Mutating a minibinder against bacterial phosphoglycolate phosphatase

The starting design was an 80-residue minibinder that lay against bacterial phosphoglycolate phosphatase, pairing its second strand with an exposed strand edge of the enzyme. All structures and binding effects described here were computed rather than measured.

Target sequence: MTRPPLVVFDLDGTLLDTAADLIGAVNHLMAEEGLPPLDPNAHKVTVSRGGKAMVAAGLEAAGVTVDDAALEALTERFVDLYIRHVADETQPFPGTLDALDRLEQAGIRLAVCTNKRHVLAIELFEKLDLLSRFAAICGGDSFAVRKPDPGHILKTIEAAGGDPATSVMVGDSYADIDAAKAAGVPVIGVSFGYTDIPVRDLGADAVIDHYDELCDTLARLSPAMAARLG

Starting binder: MKIRTYKLTQKPVDAEEPLSSTIRTDKDSLADVLNSFGVNTEEYEENPDYKAEFKTWTGGDVYLDLGDKEIELRLLKEIN

Computed backbone of the complex, before any changes:
Amino acid sequence: MTRPPLVVFDLDGTLLDTAADLIGAVNHLMAEEGLPPLDPNAHKVTVSRGGKAMVAAGLEAAGVTVDDAALEALTERFVDLYIRHVADETQPFPGTLDALDRLEQAGIRLAVCTNKRHVLAIELFEKLDLLSRFAAICGGDSFAVRKPDPGHILKTIEAAGGDPATSVMVGDSYADIDAAKAAGVPVIGVSFGYTDIPVRDLGADAVIDHYDELCDTLARLSPAMAARLG
Amino acid sequence: MKIRTYKLTQKPVDAEEPLSSTIRTDKDSLADVLNSFGVNTEEYEENPDYKAEFKTWTGGDVYLDLGDKEIELRLLKEIN
């Protein structure tokens, strides 16, 4: 009955490529306001900043200024639009499902620690048939703190029945890397996420360019992972 | 050997917004499940106002008004 090793994943820009659906929801909102759409490829960096920032970016691109109350109201409309289309384009990044399969076959638990609202994460994982893969799913509204606060990761590990000493974080942004470092948990950065600053420059313990590198990288960083992965 | 996914929603009486998270667990007592979410249950397990709920729970949905907060435990999925 030792606690199993655990890998904790960020969601947006790490497990799932969500930018098209998030920017799509902004564009539904823009259309309702009679404003031009954003190019998803030009603006996916805003995903790392959250829904309010994405809405603000859409308004700014259209040359529109609103007060804080109007921005909050538009952000709630964005959330309502997004949840109805949460899985229209969203897919796991290449190699993700194979990597999760290998981890599970090795007896390694999986968890999610995301700044995304919990209800949106659950809806998305239900639609993609991934809900039951994770020992815990913890959103931005799951605890009193969130990334980059280390408490977000530590409480996720506890909820998943893991041990910080044998856990590893995987993420794409400063919030993931800073939280993991402050928690004393090794962190792998993915290079294909949505960060403003390249993940290689954020101080991750390792960086992967594709999920087929994940298991070997885990084994290099963690004796507990190496013992399970061979 | 039932594996269940639960959503816990906690709302302190003085808070504007609830806190929600999800766990997958094979624990089969209400106390153990709530403890997995970080809820300290010691004060309630032997309290006559709550004791029956903790003793008779069979794995389903639960709503508890603990005085200083409300909690709702909701079964999302069960796997055998």

Binder residues S20, T22 and R24 made backbone hydrogen bonds with target D141, I137 and A135, respectively. Nearby, binder K7, S20 and T22 gathered around the target's helical H118, and binder K77 formed a salt bridge with target D129. Each variant was built from the current lead, initially this design.

The first mutation was T5I, in the binder's first strand, where threonine only grazed target L131. Versus the starting design, the variant was predicted to bind far better, and it became the current lead. Isoleucine packed against target L131 and S132. Replacing a hydroxyl with a larger hydrocarbon branch probably gave the leucine a better nonpolar partner while keeping a shape suited to a strand.

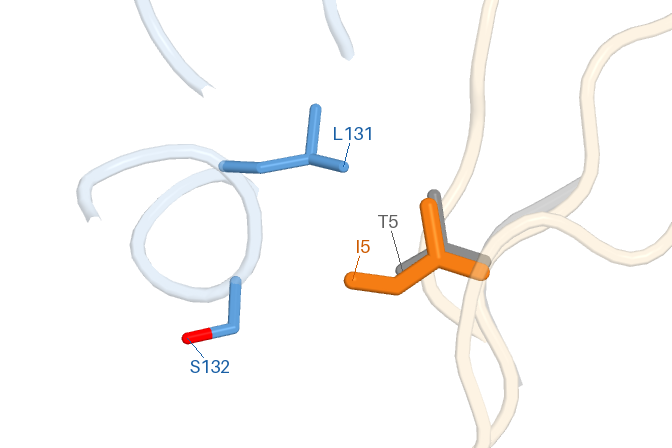
T5I beside target L131 and S132, with the old side chain in gray, the new one in orange and target residues in blue. Here and below, any dashes link polar atoms that lie close in one sampled model; the text follows the consensus of the predictions, so the two can differ.

Along the same strand, K7E reversed the charge of a lysine that rested against target H118. This amounted to a predicted upgrade in binding, and the current lead now carried both T5I and K7E. Glutamate also rested on H118, so the contacts alone did not explain the gain. A carboxylate may suit histidine better, since the ring can donate a hydrogen bond and sometimes carries a positive charge.

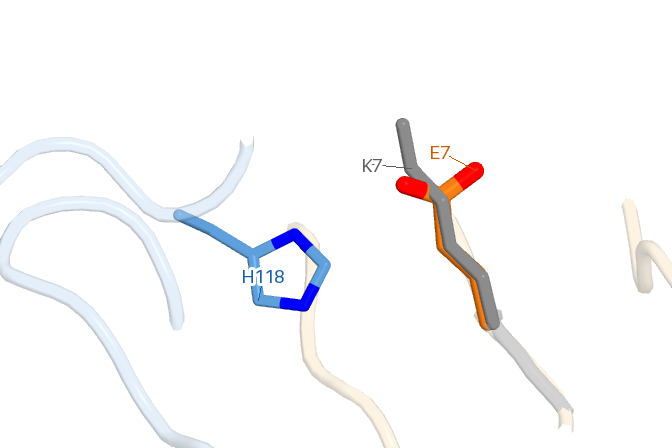
K7E shown with target H118.

In the pairing strand, I23Y replaced an isoleucine that packed against target A159. The computed consequence for complex formation was a loss. Tyrosine still reached A159, and new contacts appeared elsewhere, including a hydrogen bond from binder S21 to target S142. Isoleucine branches at its beta carbon, which favors strands, and losing that shape may have outweighed these additions.

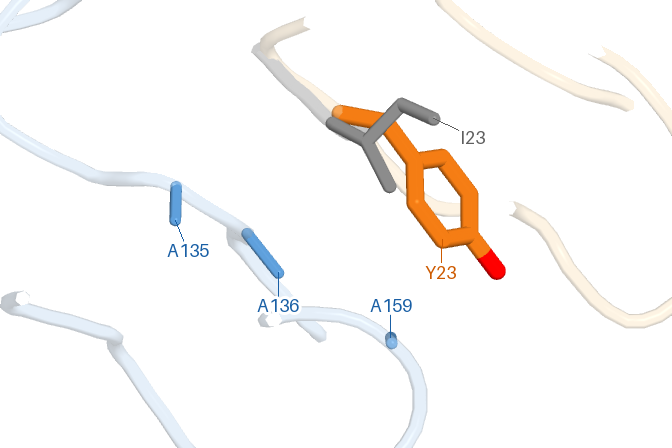
I23Y near target A135, A136 and A159.

S20V altered a serine that lay against target H118 and hydrogen-bonded through its backbone to D141 and S142. Carrying S20V, the modelled complex appeared about as stable as the current lead, so the mutation was not adopted. Valine kept all of these interactions, suggesting that the position worked mainly through its backbone.

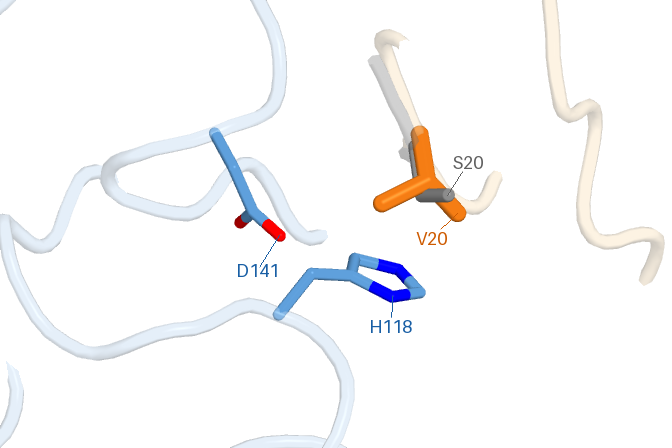
S20V between target H118 and D141.

Next door, S21A removed the hydroxyl from a serine in only glancing contact with target H118, I137, C138 and S142. With this mutation, the binder was expected to hold the target less strongly. Alanine brushed the same residues, leaving no clear explanation. Possibly it gave up a polar group without adding useful packing in return.

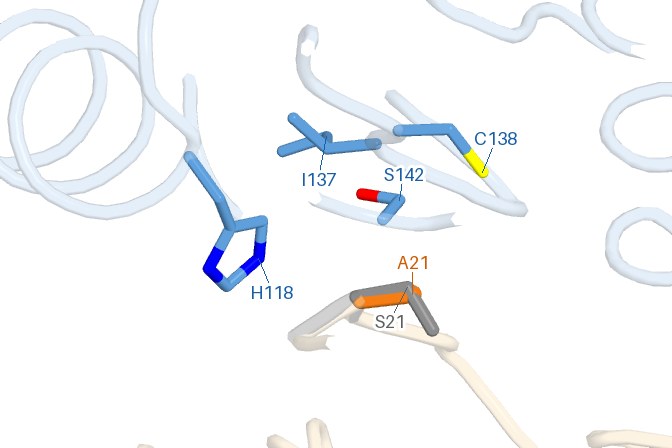
S21A among target H118, I137, C138 and S142.

I5T restored the original threonine in place of the isoleucine that packed on target L131 and S132, with E7 still present. Versus the current lead, it was predicted to bind worse. Threonine touched L131 but lost S132. Elsewhere, binder E7 gained a hydrogen bond to target H118, while binder T22 and L76 settled against target I137 and L131, respectively. These did not compensate, which suggested that nonpolar packing at position 5 mattered in this background too.

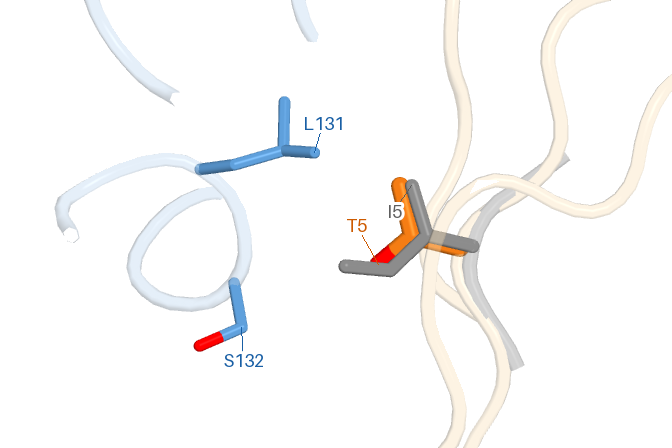
I5T beside target L131 and S132.

I5V shortened the same isoleucine, the partner of target L131 and S132, by one carbon. This was a neutral mutation for predicted binding, and isoleucine stayed. Valine kept both contacts, and the same additions appeared elsewhere as with threonine. Since valine and threonine are nearly alike in shape, their different outcomes pointed to nonpolar character as the useful property.

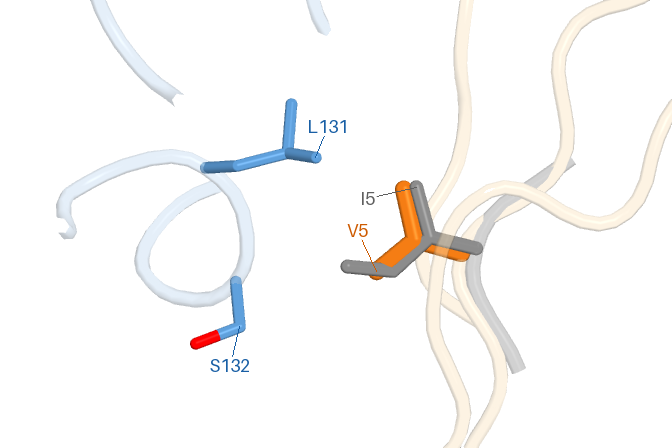
I5V beside target L131 and S132.

In the binder's fourth strand, L76F put an aromatic ring in place of a leucine that just skimmed target I122. The computed effect on complex formation was a loss. Phenylalanine packed against target I122, E126 and L131, so broader contact did not bring a better result. The rigid ring may have fitted poorly between binder and target.

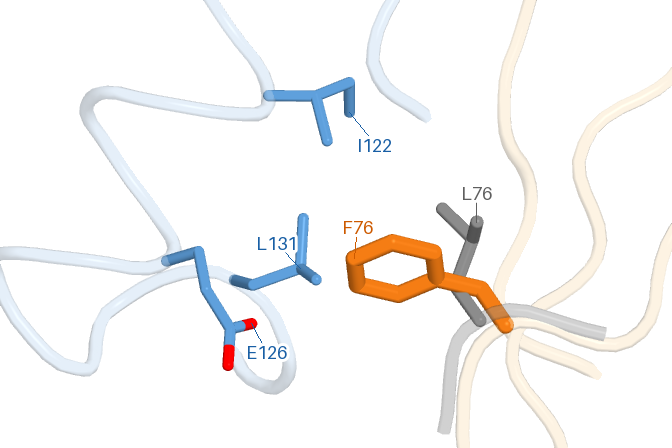
L76F facing target I122, E126 and L131.

L76V instead shrank that leucine, with its light touch on target I122. Carrying L76V, the modelled complex appeared less stable than the current lead. Valine no longer reached I122 and only grazed L131. With both a larger and a smaller residue faring worse, leucine's particular length and shape seemed to matter.

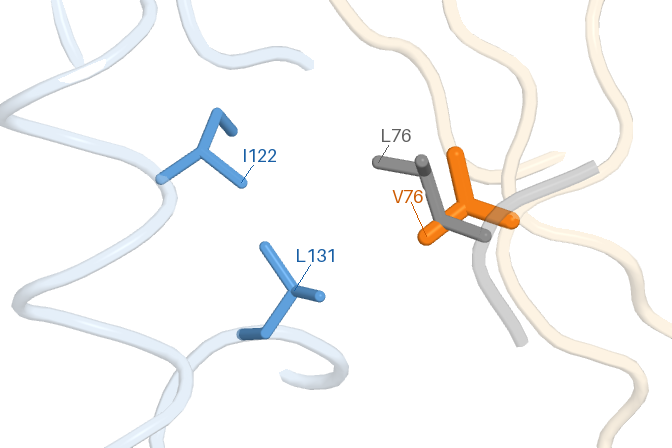
L76V facing target I122 and L131.

R24L changed an arginine in the pairing strand that, in the current lead, hydrogen-bonded to the backbone of target S132 and R133 and lay against F134 and A135. The mutated binder was expected to bind less strongly. Leucine kept the backbone pairing with A135 and packed on S132 and A135, but lost the other hydrogen bonds and the F134 contact. Arginine's long reach and donor groups probably suited the exposed backbone carbonyls in a way that hydrocarbon could not.

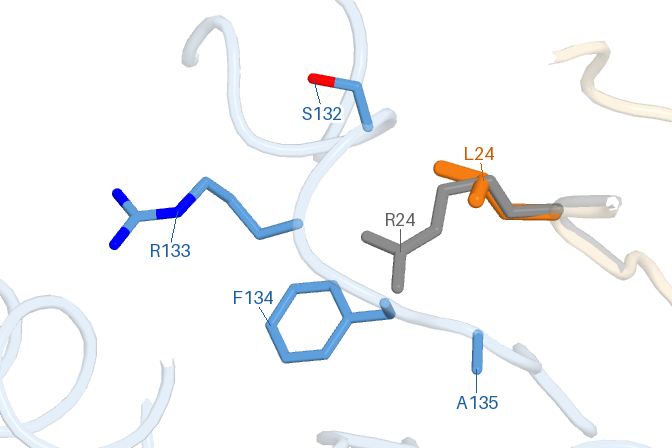
R24L alongside target S132, R133, F134 and A135.

L76Y swapped the leucine skimming target I122 for a ring bearing a hydroxyl. Versus the current lead, it was predicted to bind worse. Tyrosine packed on target I122 and L131, so the contacts again failed to explain the loss. Leucine's advantage over all three replacements may have come from its fit within the binder itself.

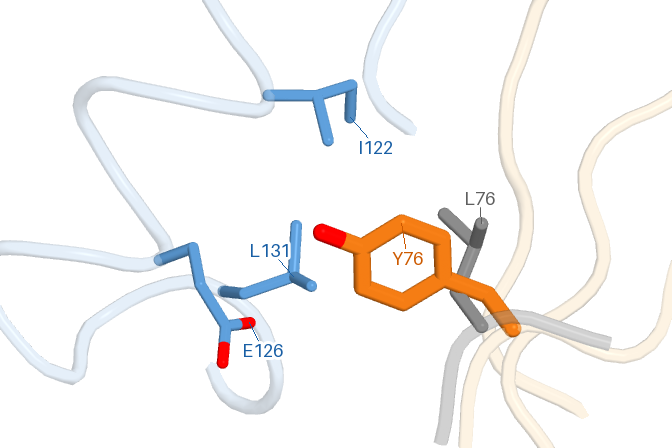
L76Y facing target I122, E126 and L131.

K77R changed a lysine that, despite its salt bridge in the starting design, had no lasting target contact in the current lead. The exchange counted as neutral for predicted binding and was not kept. Arginine leaned on target L131 but formed no salt bridge, suggesting that this position added little with either basic residue.

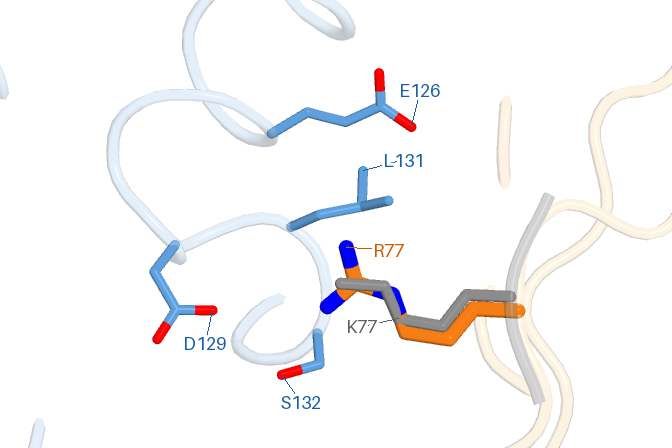
K77R near target E126, D129, L131 and S132.

I5D placed a negative charge where isoleucine packed against target L131 and S132. The computed consequence was a large loss. No reliable bound arrangement emerged, so new contacts could not be assigned. Burying a carboxylate against leucine would be costly, and aspartate is also a poor strand former; either could have contributed.

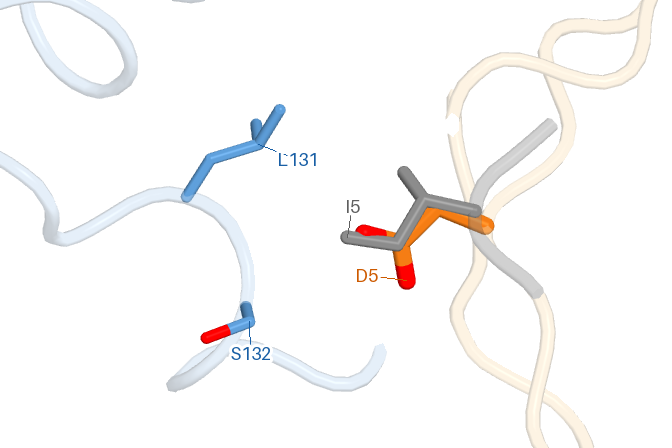
I5D with target L131 and S132.

I23M put a flexible, unbranched side chain in place of the isoleucine resting on target A159. Carrying I23M, the modelled complex appeared less stable than the current lead. Methionine preserved the A159 contact, as tyrosine had. Both lack beta branching, so isoleucine may have helped by steadying the pairing strand.

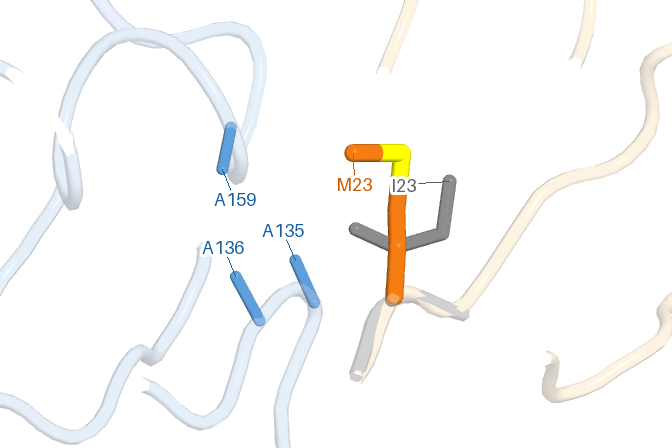
I23M near target A135, A136 and A159.

S21L enlarged the serine that brushed target H118, I137, C138 and S142. With this mutation, the binder was expected to bind about as strongly, and the current lead was retained. Leucine packed on target C138 and F143, while the bond from binder E7 to target H118 and the contact of binder L76 with target L131 reappeared. The new packing may have offset the missing hydroxyl, which alanine was too small to do.

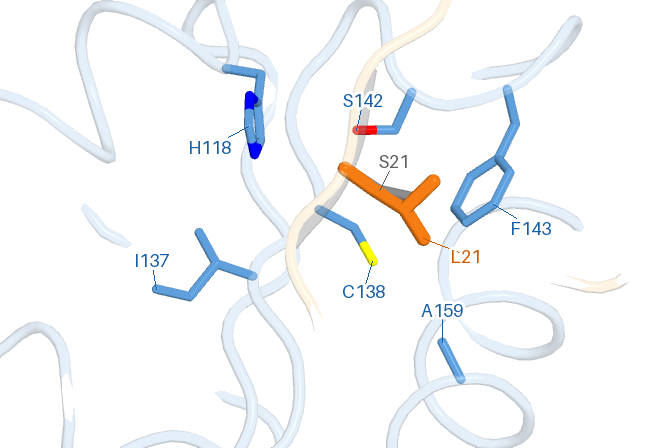
S21L among target H118, I137, C138, S142, F143 and A159.

I5Y introduced a large aromatic side chain at the isoleucine that met target L131 and S132. Versus the current lead, it was predicted to bind far worse, and its placement on the target was too uncertain to read contacts from. The ring was probably too bulky for a spot that accommodated isoleucine and valine.

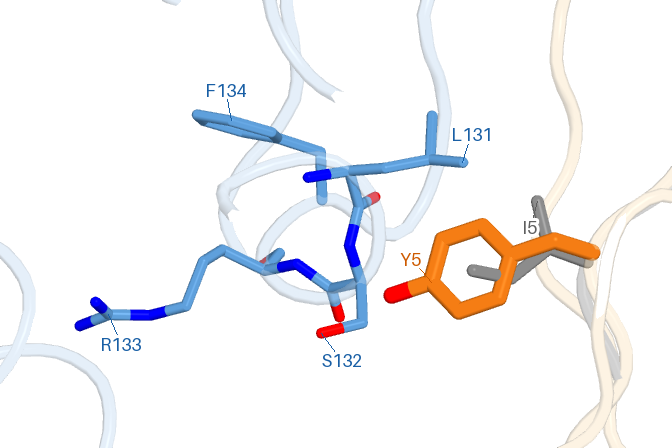
I5Y laid onto the earlier design's pose, with target L131, S132, R133 and F134.

The best design overall carried T5I and K7E. It was predicted to bind far better than the starting design, with a confidently modelled interface.

Final binder: MKIRIYELTQKPVDAEEPLSSTIRTDKDSLADVLNSFGVNTEEYEENPDYKAEFKTWTGGDVYLDLGDKEIELRLLKEIN

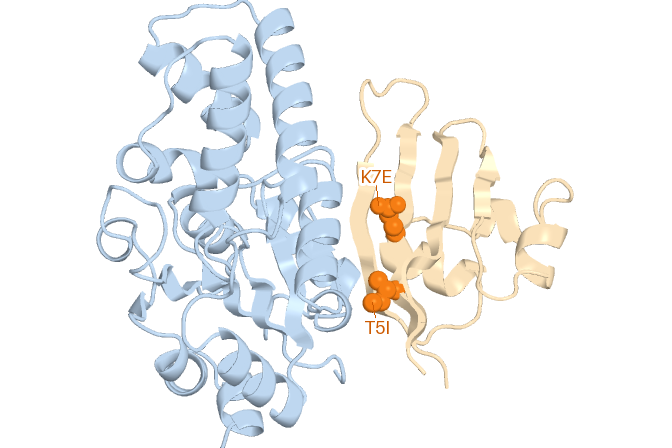
The whole final complex, with the target in pale blue, the binder in pale orange and the side chains that differ from the start as orange spheres.

Against this target, the predictions favor a binder strand whose positions 20, 22 and 24 pair with the backbone of target D141, I137 and A135. Around that pairing, they favor a compact, branched, nonpolar residue at binder position 5 against target L131 and S132, either isoleucine or valine, and glutamate over lysine at position 7 beside target H118. Arginine is preferred at binder position 24 for the backbone of target S132 and R133, isoleucine at 23 against target A159, and leucine at 76 near target I122. Binder L19, on target S142 and F143, and T22, on target H118 and I122, also carry the interface but were never varied. There is latitude for serine or valine at binder position 20, serine or leucine at 21, and lysine or arginine at 77.

The predictions argue most strongly against aspartate or tyrosine at binder position 5. They also disfavor threonine there, alanine at 21, tyrosine or methionine at 23, leucine at 24, and valine or the tested aromatic rings at 76, even where a replacement touches more of the target.